Biochemist: The target is Cupin type-2 domain-containing protein.
Target sequence: MQEVPQAASETVEVVDGVHLTQLAAGEAMSVQHFHIEPSAVVPEHSHPHEQVGYVITGTLTFEVDGEEFVVGPGDSYVVPGDEPHGAENRRDDPVSGIDVFSPPRTDPDWLD
Starting antibody, heavy then light chain, each numbered sequentially: VH: QVQLPESGPRLVKPSETLSLTCSVSGESISSSYSMWTWIRQHPGKGLEWIGNIFGSGRTKYSPSLKTRLTISIDTSKNQFYLRLNSATAADTAVYYCARGGAIVRDGFLFYKEGDVWGQGTTVTVSS VL: DIVMTQSPLSLPVTPGEPASISCRSSQSVVIFNFFNLLDWYLQKPGQSPQLLIYLASNRDSGVPDRFSGSGSGTYFTLKISRVEAEDVGVYYCMQNLNFQFTFGQGTKVEIK

The two are predicted to dock like this:
């Protein structure tokens, strides 16, 4: 067992208003915390990792293939590997939650 | 194609405000996810970052200029602006605007800073 | 404040020969233990700067493959495998950790 406290982990603002913290990672999956400021946008992107997420606070709106999905506190979502997706915080309060990736998002070499 | 012409007065008197405009064409500031940047180059010297503005209106400023610096955006004109108060001869430089486009690398989002630059405009601060 | 130090500051070259420029940062510019927030620019005489390399090793679109970037952490290298006359100008490294950009002092490459 290995504990990975958020307070001891690096938080990075990757794009305007989008703060990510890489947390625990095992052989099969990794966990990432997100904190997204009001009106911040996560532009459309894709990755080979399957992404399963959970919203802790606030509301996150996804855009996938022209369709919108609104995810609130306590709700979860899954984004299949390679599926293009974007997200946006359209509210005036922050949104936070976690994403779990499989395979782990700690070694980008397999993205090559 | 994105273009970023700089404009404004070429001569500024000491103690006055240095004001420049970057006109953005080929991309909408309001709907893009790019970072919009001011950079300057003093005569015979290297590049110096001044600050950024995002479509959200959020800004990041060089600590050395922060107390005199305002960067703002006008989405209706598709322009962003530089105001540097209390100009001195030390502010004489070529001023560039630049774009940092959002990109994906290895599944992560980054800004590719300076993927487009303006042609630069020379501002002289002299009495 | 992250200080970027380039070496050499002046680099006379003969066309057809390799060239190498180093860039050292006063502290690590790595995020997530993998991504080096280090870019390279070329400013040709009388022109605006242009992006060559981003994230330490990725060539920007349209940049010839004779340009390559490498390194991690605090030490980075730009190499030109075969210098051409059009490669003259001043080369800058830049770090952008926490969106607080600092440039190296520049390396002037010129034909001897």
């Amino acid at each position: 067992m290995q504990e990975v406290p958020q307070a001891a982990s690096e938080t990075v603002e990757v794009v305007d208003g989008v703060h990510l913290t890489q947390l625990a990672a095992g052989e099969a999956m990794s966990v990432q915390h997100f904190h997204i400021e009001p009106s911040a946008v996560v532009p459309e992107h894709s990755h080979p990792h399957e992404q399963v997420g959970y919203v802790i606070t606030g509301t996150l709106t996804f855009e996938v293939d022209g369709e919108e999905f609104v995810v609130g506190p306590g709700d979860s979502y899954v984004v299949p590997g390679d599926e293009p997706h974007g997200a946006e915080n359209r509210r005036d309060d922050p949104v936070s939650g976690i994403d779990v990736f499989s395979p782990p998002r700690t070694d980008p070499d397999w993205l090559d | 194609q994105v273009q970023l012409p700089e404009s404004g007065p070429r001569l500024v008197k000491p103690s006055e405000t240095l004001s420049l405009t970057c006109s953005v064409s080929g991309e909408s500031i309001s709907s893009s996810y790019s970072m919009w940047t001011w950079i300057r180059q003093h005569p015979g010297k290297g590049l110096e970052w001044i600050g950024n503005i995002f479509g959200s209106g959020r800004t990041k400023y060089s600590p050395s200029l922060k107390t005199r610096l305002t960067i703002s955006i006008d989405t209706s004109k598709n322009q962003f602006y530089l105001r540097l108060n209390s100009a001195t001869a030390a502010d004489t430089a070529v001023y560039y605007c630049a774009r940092g486009g959002a990109i994906v690398r290895d599944g992560f989002l980054f800004y590719k800073e300076g993927d487009v630059w303006g042609q630069g405009t020379t501002v002289t601060v002299s009495s | 404040d992250i200080v970027m130090t380039q070496s050499p500051l002046s680099l006379p070259v003969t066309p057809g020969e390799p060239a190498s420029i180093s860039c050292r940062s006063s502290q690590s510019v790595v995020i997530f233990n993998f991504f080096n927030l280090l870019d390279w620019y070329l400013q040709k005489p009388g022109q605006s700067p242009q992006l060559l390399i981003y994230l330490a090793s990725n060539r920007d679109s349209g940049v010839p493959d004779r340009f390559s970037g490498s390194g991690s952490g605090t030490y980075f290298t730009l190499k030109i495998s075969r210098v051409e006359a059009e490669d003259v100008g001043v080369y800058y490294c830049m770090q952008n950790l926490n969106f607080q950009f600092t440039f190296g002092q520049g390396t002037k490459v010129e034909i001897k």
Every structure here is computed, and so is every effect on binding; none has been tested in the laboratory. The first step makes three substitutions: heavy-chain A to P at position 102 and F to P at position 110, both in CDR-H3, and light-chain F to V at position 99 in CDR-L3. How does it fare?

Structural biologist: Predicted binding is weaker, so the starting design remains the best design so far. Light-chain V99 still touches the target's E13 and V15, as F99 did, but with a smaller side chain. Heavy-chain P102 gains contact with P43, while position 110 only grazes V14 before and after. Backbone hydrogen bonds from heavy-chain G107 to R105 and light-chain F32 to E10 disappear, which may contribute. The three substitutions can't be separated.

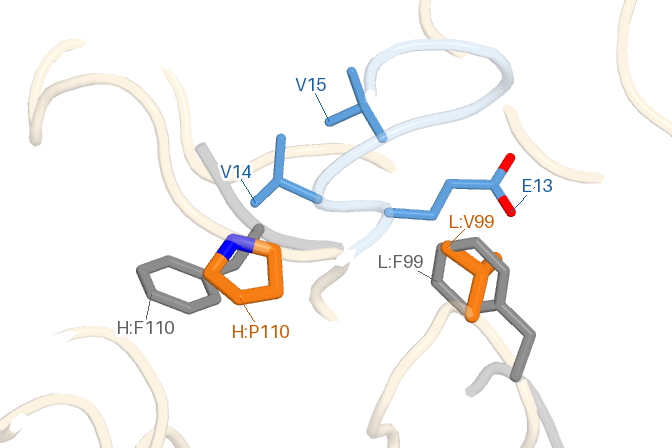
Light-chain F to V at position 99 and heavy-chain F to P at position 110, near the target's E13, V14 and V15, with the old side chains gray, the new ones orange and the target's residues blue. Dashes in these pictures mark polar contacts in a single prediction; the text counts only contacts that most of the models share.

Biochemist: Now heavy-chain S to L at position 32, in CDR-H1, alone. S32 has no steady target contact. What does leucine do?

Structural biologist: The modelled interaction gets weaker, and the substitution is not kept. L32 does reach the target's V41 and P43, a sensible match of greasy surfaces. But neighboring Y33 loses V41, V104 loses H45, and the Y111 side chain loses its hydrogen bond to the backbone of D16. The new contact seems to come at the expense of older ones.

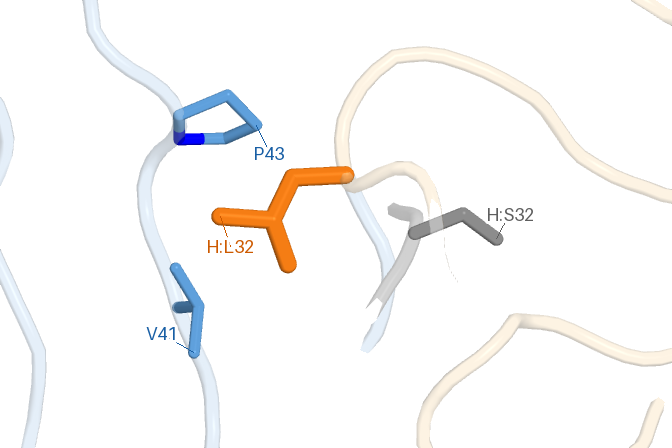
Heavy-chain S to L at position 32, beside the target's V41 and P43.

Biochemist: The following step pairs heavy-chain Y to N at position 33, in CDR-H1, with light-chain V to Y at position 30, in CDR-L1.

Structural biologist: Together they are predicted to be damaging, and the starting design still leads. Heavy-chain Y33 lies against V41 and P43; N33 keeps only P43. A small polar side chain probably suits this nonpolar patch less well than an aromatic ring. Light-chain Y30 makes only glancing contact with E10, P108 and D109, little more than V30 did. The pairing leaves each one's share unknown.

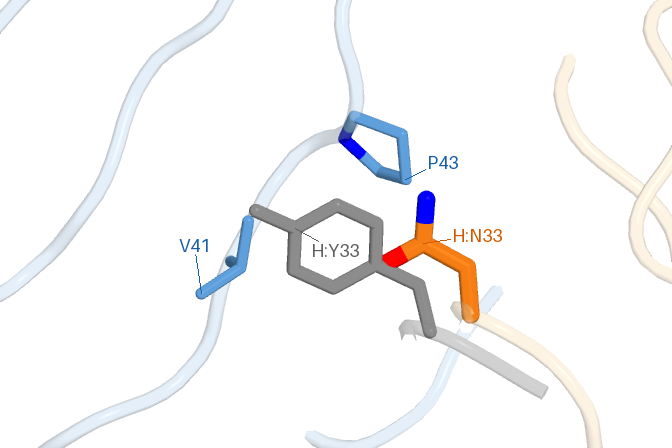
Heavy-chain Y to N at position 33, beside the target's V41 and P43.

Biochemist: Light-chain I to A at position 31, also in CDR-L1, is a single substitution. I31 sits against the target's V12. What happens when it is trimmed?

Structural biologist: Predicted binding is much weaker, so isoleucine stays. The model can't place A31 reliably, so its new contacts can't be read. The likely reason is size: alanine offers V12 far less nonpolar surface. As nothing else changed, the loss belongs to this substitution.

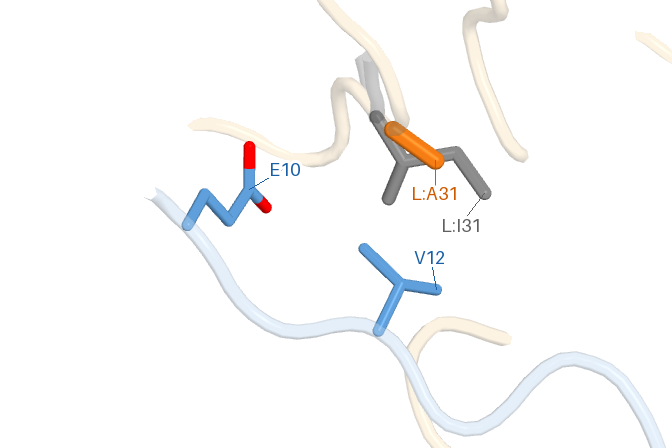
Light-chain I to A at position 31, near the target's E10 and V12.

Biochemist: Next come heavy-chain V to P at position 104, in CDR-H3, and light-chain F to S at position 32, in CDR-L1.

Structural biologist: This pair is predicted to be severely damaging and is dropped. Light-chain F32 rests among V12, V14 and Q22, and its backbone hydrogen-bonds to E10; heavy-chain V104 touches H45. Neither replacement is placed with confidence. Small, polar serine probably can't replace phenylalanine's nonpolar contacts, but the step doesn't show how much of the harm is due to the proline.

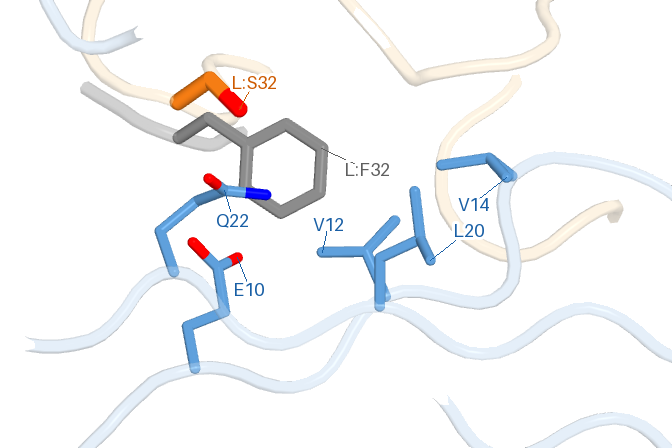
Light-chain F to S at position 32, laid onto the earlier design's pose, with the target's E10, V12, V14, L20 and Q22.

Biochemist: Heavy-chain L to P at position 109, in CDR-H3, is tried alone. L109 contacts P43 and H45. Does proline serve there?

Structural biologist: It is predicted to be advantageous, and the variant becomes the best design so far. P109 keeps P43, gives up H45 and gains V14 and V15, while neighboring F108 picks up L20. Swapping a histidine contact for two valines plausibly suits a nonpolar side chain.

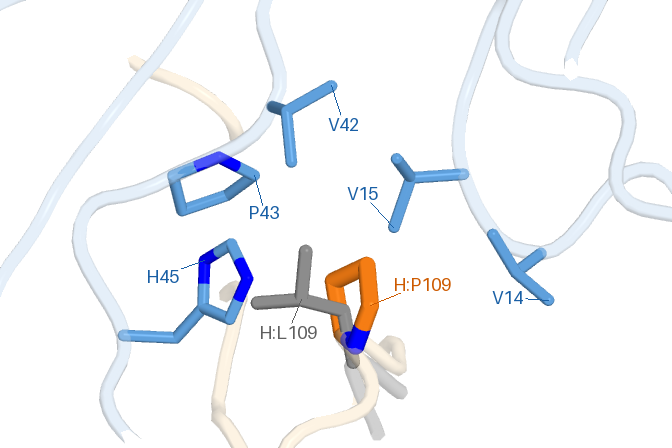
Heavy-chain L to P at position 109, with the target's V14, V15, V42, P43 and H45.

Biochemist: On that P109 design, heavy-chain D106, in CDR-H3, becomes N. D106 only brushes R105 here.

Structural biologist: There is essentially no change in predicted binding, so D106 stays for now. N106 settles against P108 instead. The substitution removes a negative charge, but with such slight contact beforehand, there was perhaps little to gain or lose.

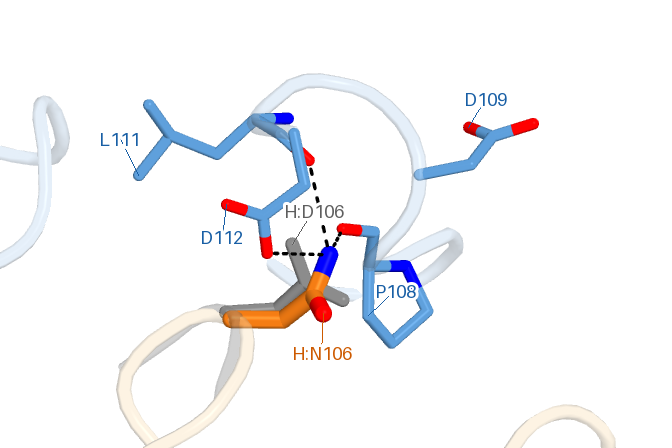
Heavy-chain D to N at position 106, near the target's P108, D109, L111 and D112.

Biochemist: Heavy-chain S to L at position 32 returns, now on the P109 design and joined by V to I at position 104.

Structural biologist: This time the modelled interaction gets stronger, and both substitutions are carried forward. L32 touches V41, and I104 holds the H45 contact that V104 made. The R58 side chain also gains a hydrogen bond to the backbone of P38, though F108 loses Q22. A likely reason is the extra nonpolar surface, now added without losing the H45 contact. L32 alone did poorly on the starting design, so its value appears to depend on its surroundings.

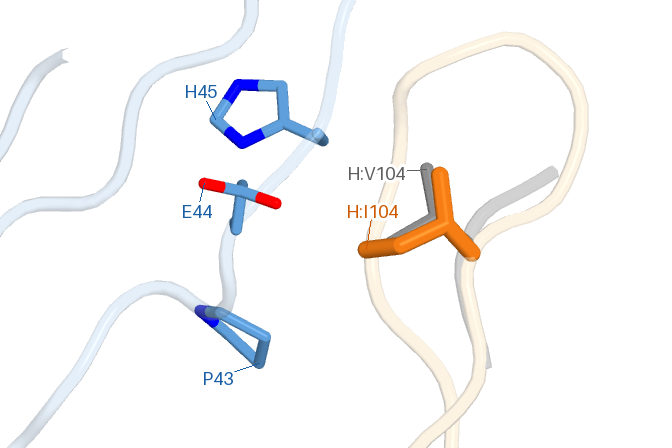
Heavy-chain V to I at position 104, beside the target's P43, E44 and H45.

Biochemist: With L32, I104 and P109 in place, heavy-chain F to M at position 110, in CDR-H3, is tested by itself.

Structural biologist: Predicted binding is weaker, and F110 stays. Phenylalanine and methionine alike only graze V14 and V15, so the target contacts don't explain the loss. F110 may matter for the loop's shape, but the model doesn't establish that.

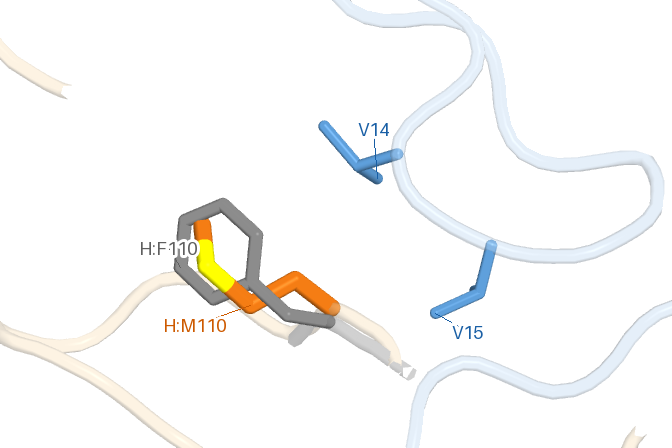
Heavy-chain F to M at position 110, near the target's V14 and V15.

Biochemist: What about light-chain F to L at position 34, in CDR-L1? F34 touches P108, W110 and L111.

Structural biologist: It is tolerated, with predicted binding about level, and the best design so far keeps F34. L34 exchanges those three contacts for T106, and neighboring N33 gains a hydrogen bond to D109. Gains and losses may roughly cancel; an aromatic ring doesn't look essential here.

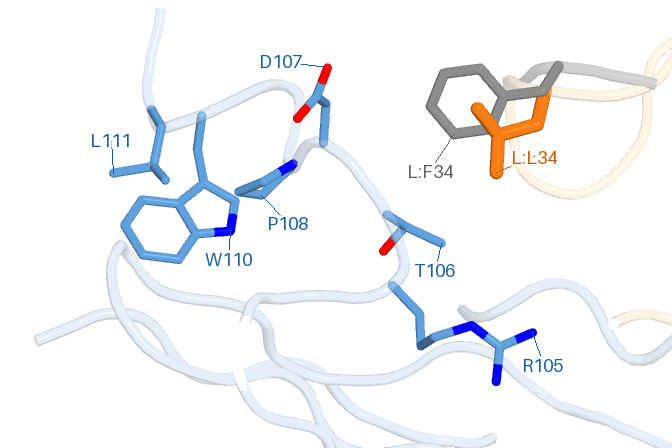
Light-chain F to L at position 34, with the target's R105, T106, D107, P108, W110 and L111.

Biochemist: Heavy-chain F to E at position 110 is now combined with light-chain F to Y at position 99.

Structural biologist: The modelled interaction becomes much weaker, and neither is kept. Light-chain Y99 retains E13 and V15 and even adds a side-chain hydrogen bond to the backbone of V14. Heavy-chain E110, however, loses its faint touch on the valines, and the whole binder shifts, with I104 leaving H45 and G107 losing its backbone hydrogen bond to R105. A charged side chain near valines is a plausible culprit, but not a proven one.

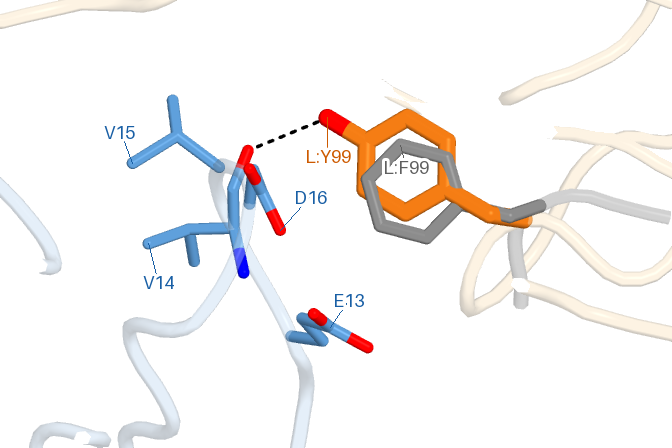
Light-chain F to Y at position 99, with the target's E13, V14, V15 and D16.

Biochemist: Heavy-chain F to Y at position 108, in CDR-H3, adds just a hydroxyl. F108 contacts L20 and R105.

Structural biologist: Predicted binding hardly moves, so F108 remains. Y108 keeps both contacts and adds hydrogen bonds to Q22 and Q32. Those bonds bring no predicted gain, perhaps because polar groups must give up water to form them.

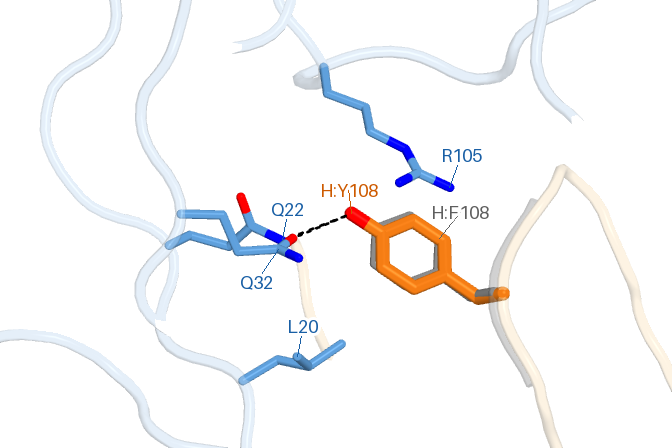
Heavy-chain F to Y at position 108, with the target's L20, Q22, Q32 and R105.

Biochemist: Heavy-chain D to N at position 106 comes back, together with light-chain N to G at position 33 and F to I at position 34.

Structural biologist: As a trio they are predicted to be advantageous, and all three join the best design so far. D106 had touched W110. N106 now contacts L111 and D112, its backbone hydrogen-bonds to R105 and D112, and its side chain bonds to the backbone of D112. Losing a negative charge beside acidic D112 may help. Light-chain I34 touches T106 and L111, while position 33 has no steady contact either way. Since N106 alone made no difference earlier, the credit belongs to the combination.

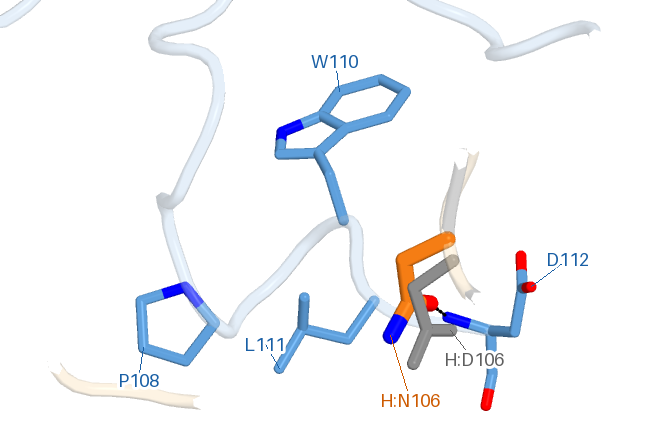
Heavy-chain D to N at position 106, with the target's P108, W110, L111 and D112.

Biochemist: Three CDR-H3 substitutions follow: heavy-chain R to K at position 105, G to D at position 107 and F to L at position 110.

Structural biologist: Predicted binding is weaker, so none is retained. On paper, D107 looks attractive: it keeps the backbone hydrogen bond to R105, adds a salt bridge to it and touches H47 and W110. L110 gains V14, and K105 grazes D112 just as R105 of the binder did. N106, though, loses its backbone hydrogen bond to the target's R105. That seems a small price, so the contacts don't fully explain the result.

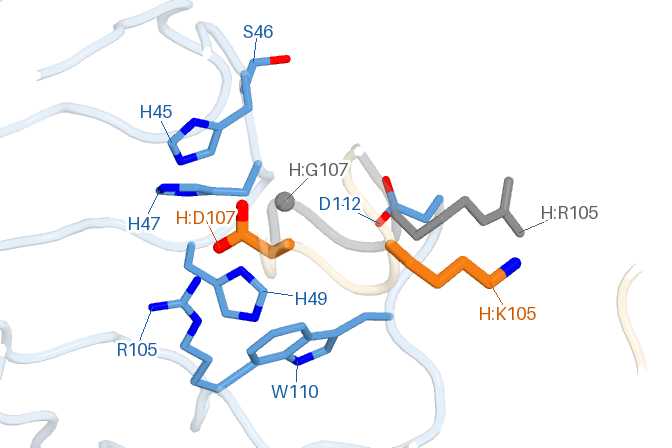
Heavy-chain G to D at position 107 and R to K at position 105, with the target's H45, S46, H47, H49, R105, W110 and D112.

Biochemist: And heavy-chain Y to R at position 111, in CDR-H3, with light-chain F to S at position 32 and F to Y at position 99?

Structural biologist: That combination is predicted to be highly damaging, and the best design so far stands. Heavy-chain Y111 touches V15, and its side chain hydrogen-bonds to the backbone of D16; light-chain F32 sits among V12, V14, L20 and Q22; F99 contacts E13 and V15. No replacement is placed reliably. Loss of nonpolar surface at light-chain position 32 is a likely contributor, but the shares can't be divided.

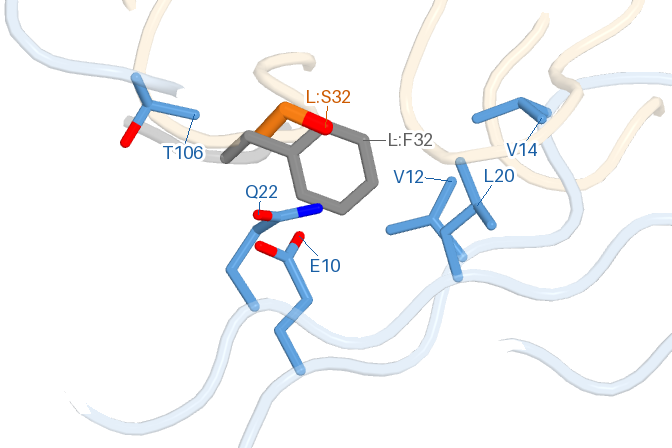
Light-chain F to S at position 32, laid onto the earlier design's pose, with the target's E10, V12, V14, L20, Q22 and T106.

Biochemist: Which design does the run end on?

Structural biologist: It ends on the one carrying heavy-chain L32, I104, N106 and P109 with light-chain G33 and I34. Its predicted binding is far stronger than the starting design's.
Final design, heavy then light chain: VH: QVQLPESGPRLVKPSETLSLTCSVSGESISSLYSMWTWIRQHPGKGLEWIGNIFGSGRTKYSPSLKTRLTISIDTSKNQFYLRLNSATAADTAVYYCARGGAIIRNGFPFYKEGDVWGQGTTVTVSS VL: DIVMTQSPLSLPVTPGEPASISCRSSQSVVIFGIFNLLDWYLQKPGQSPQLLIYLASNRDSGVPDRFSGSGSGTYFTLKISRVEAEDVGVYYCMQNLNFQFTFGQGTKVEIK

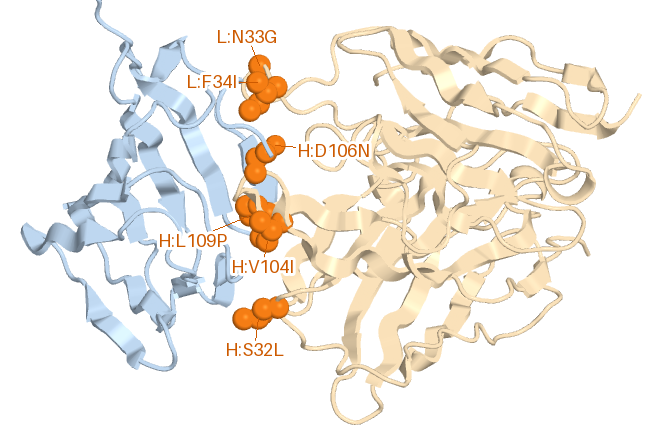
The whole final complex, with the target pale blue, the binder pale orange and the side chains that differ from the start shown as orange spheres.

Biochemist: What, then, does this target want from a binder?

Structural biologist: The predictions favor nonpolar side chains against its valine-rich strands. Light-chain I31 is the clearest case, since trimming it alone is very costly. Light-chain F32 probably belongs with it, as both combinations containing serine there fare very badly. Heavy-chain P109 earns its place alone, facing V14, V15 and P43. L32 and I104 work as a pair near V41 and H45, and Y33 is best left aromatic, though N33 was only tried in company.

Around the acidic residues E13 and D16, the model relies on heavy-chain K60 and R58 for salt bridges and S56 for a hydrogen bond. Opposite charge makes sense there, but no step tests those positions. Near D112, uncharged N106 looks suitable in the final setting. Light-chain position 34 accepts F or L about equally, and I within the successful trio.

Avoid replacing heavy-chain F110: P, M, E and L all appear in weaker variants, and M does so alone. Keep light-chain F99 too, though V and Y were tested only in combinations. And don't count contacts as proof: Y108 and D107 both add polar ones without improving predicted binding.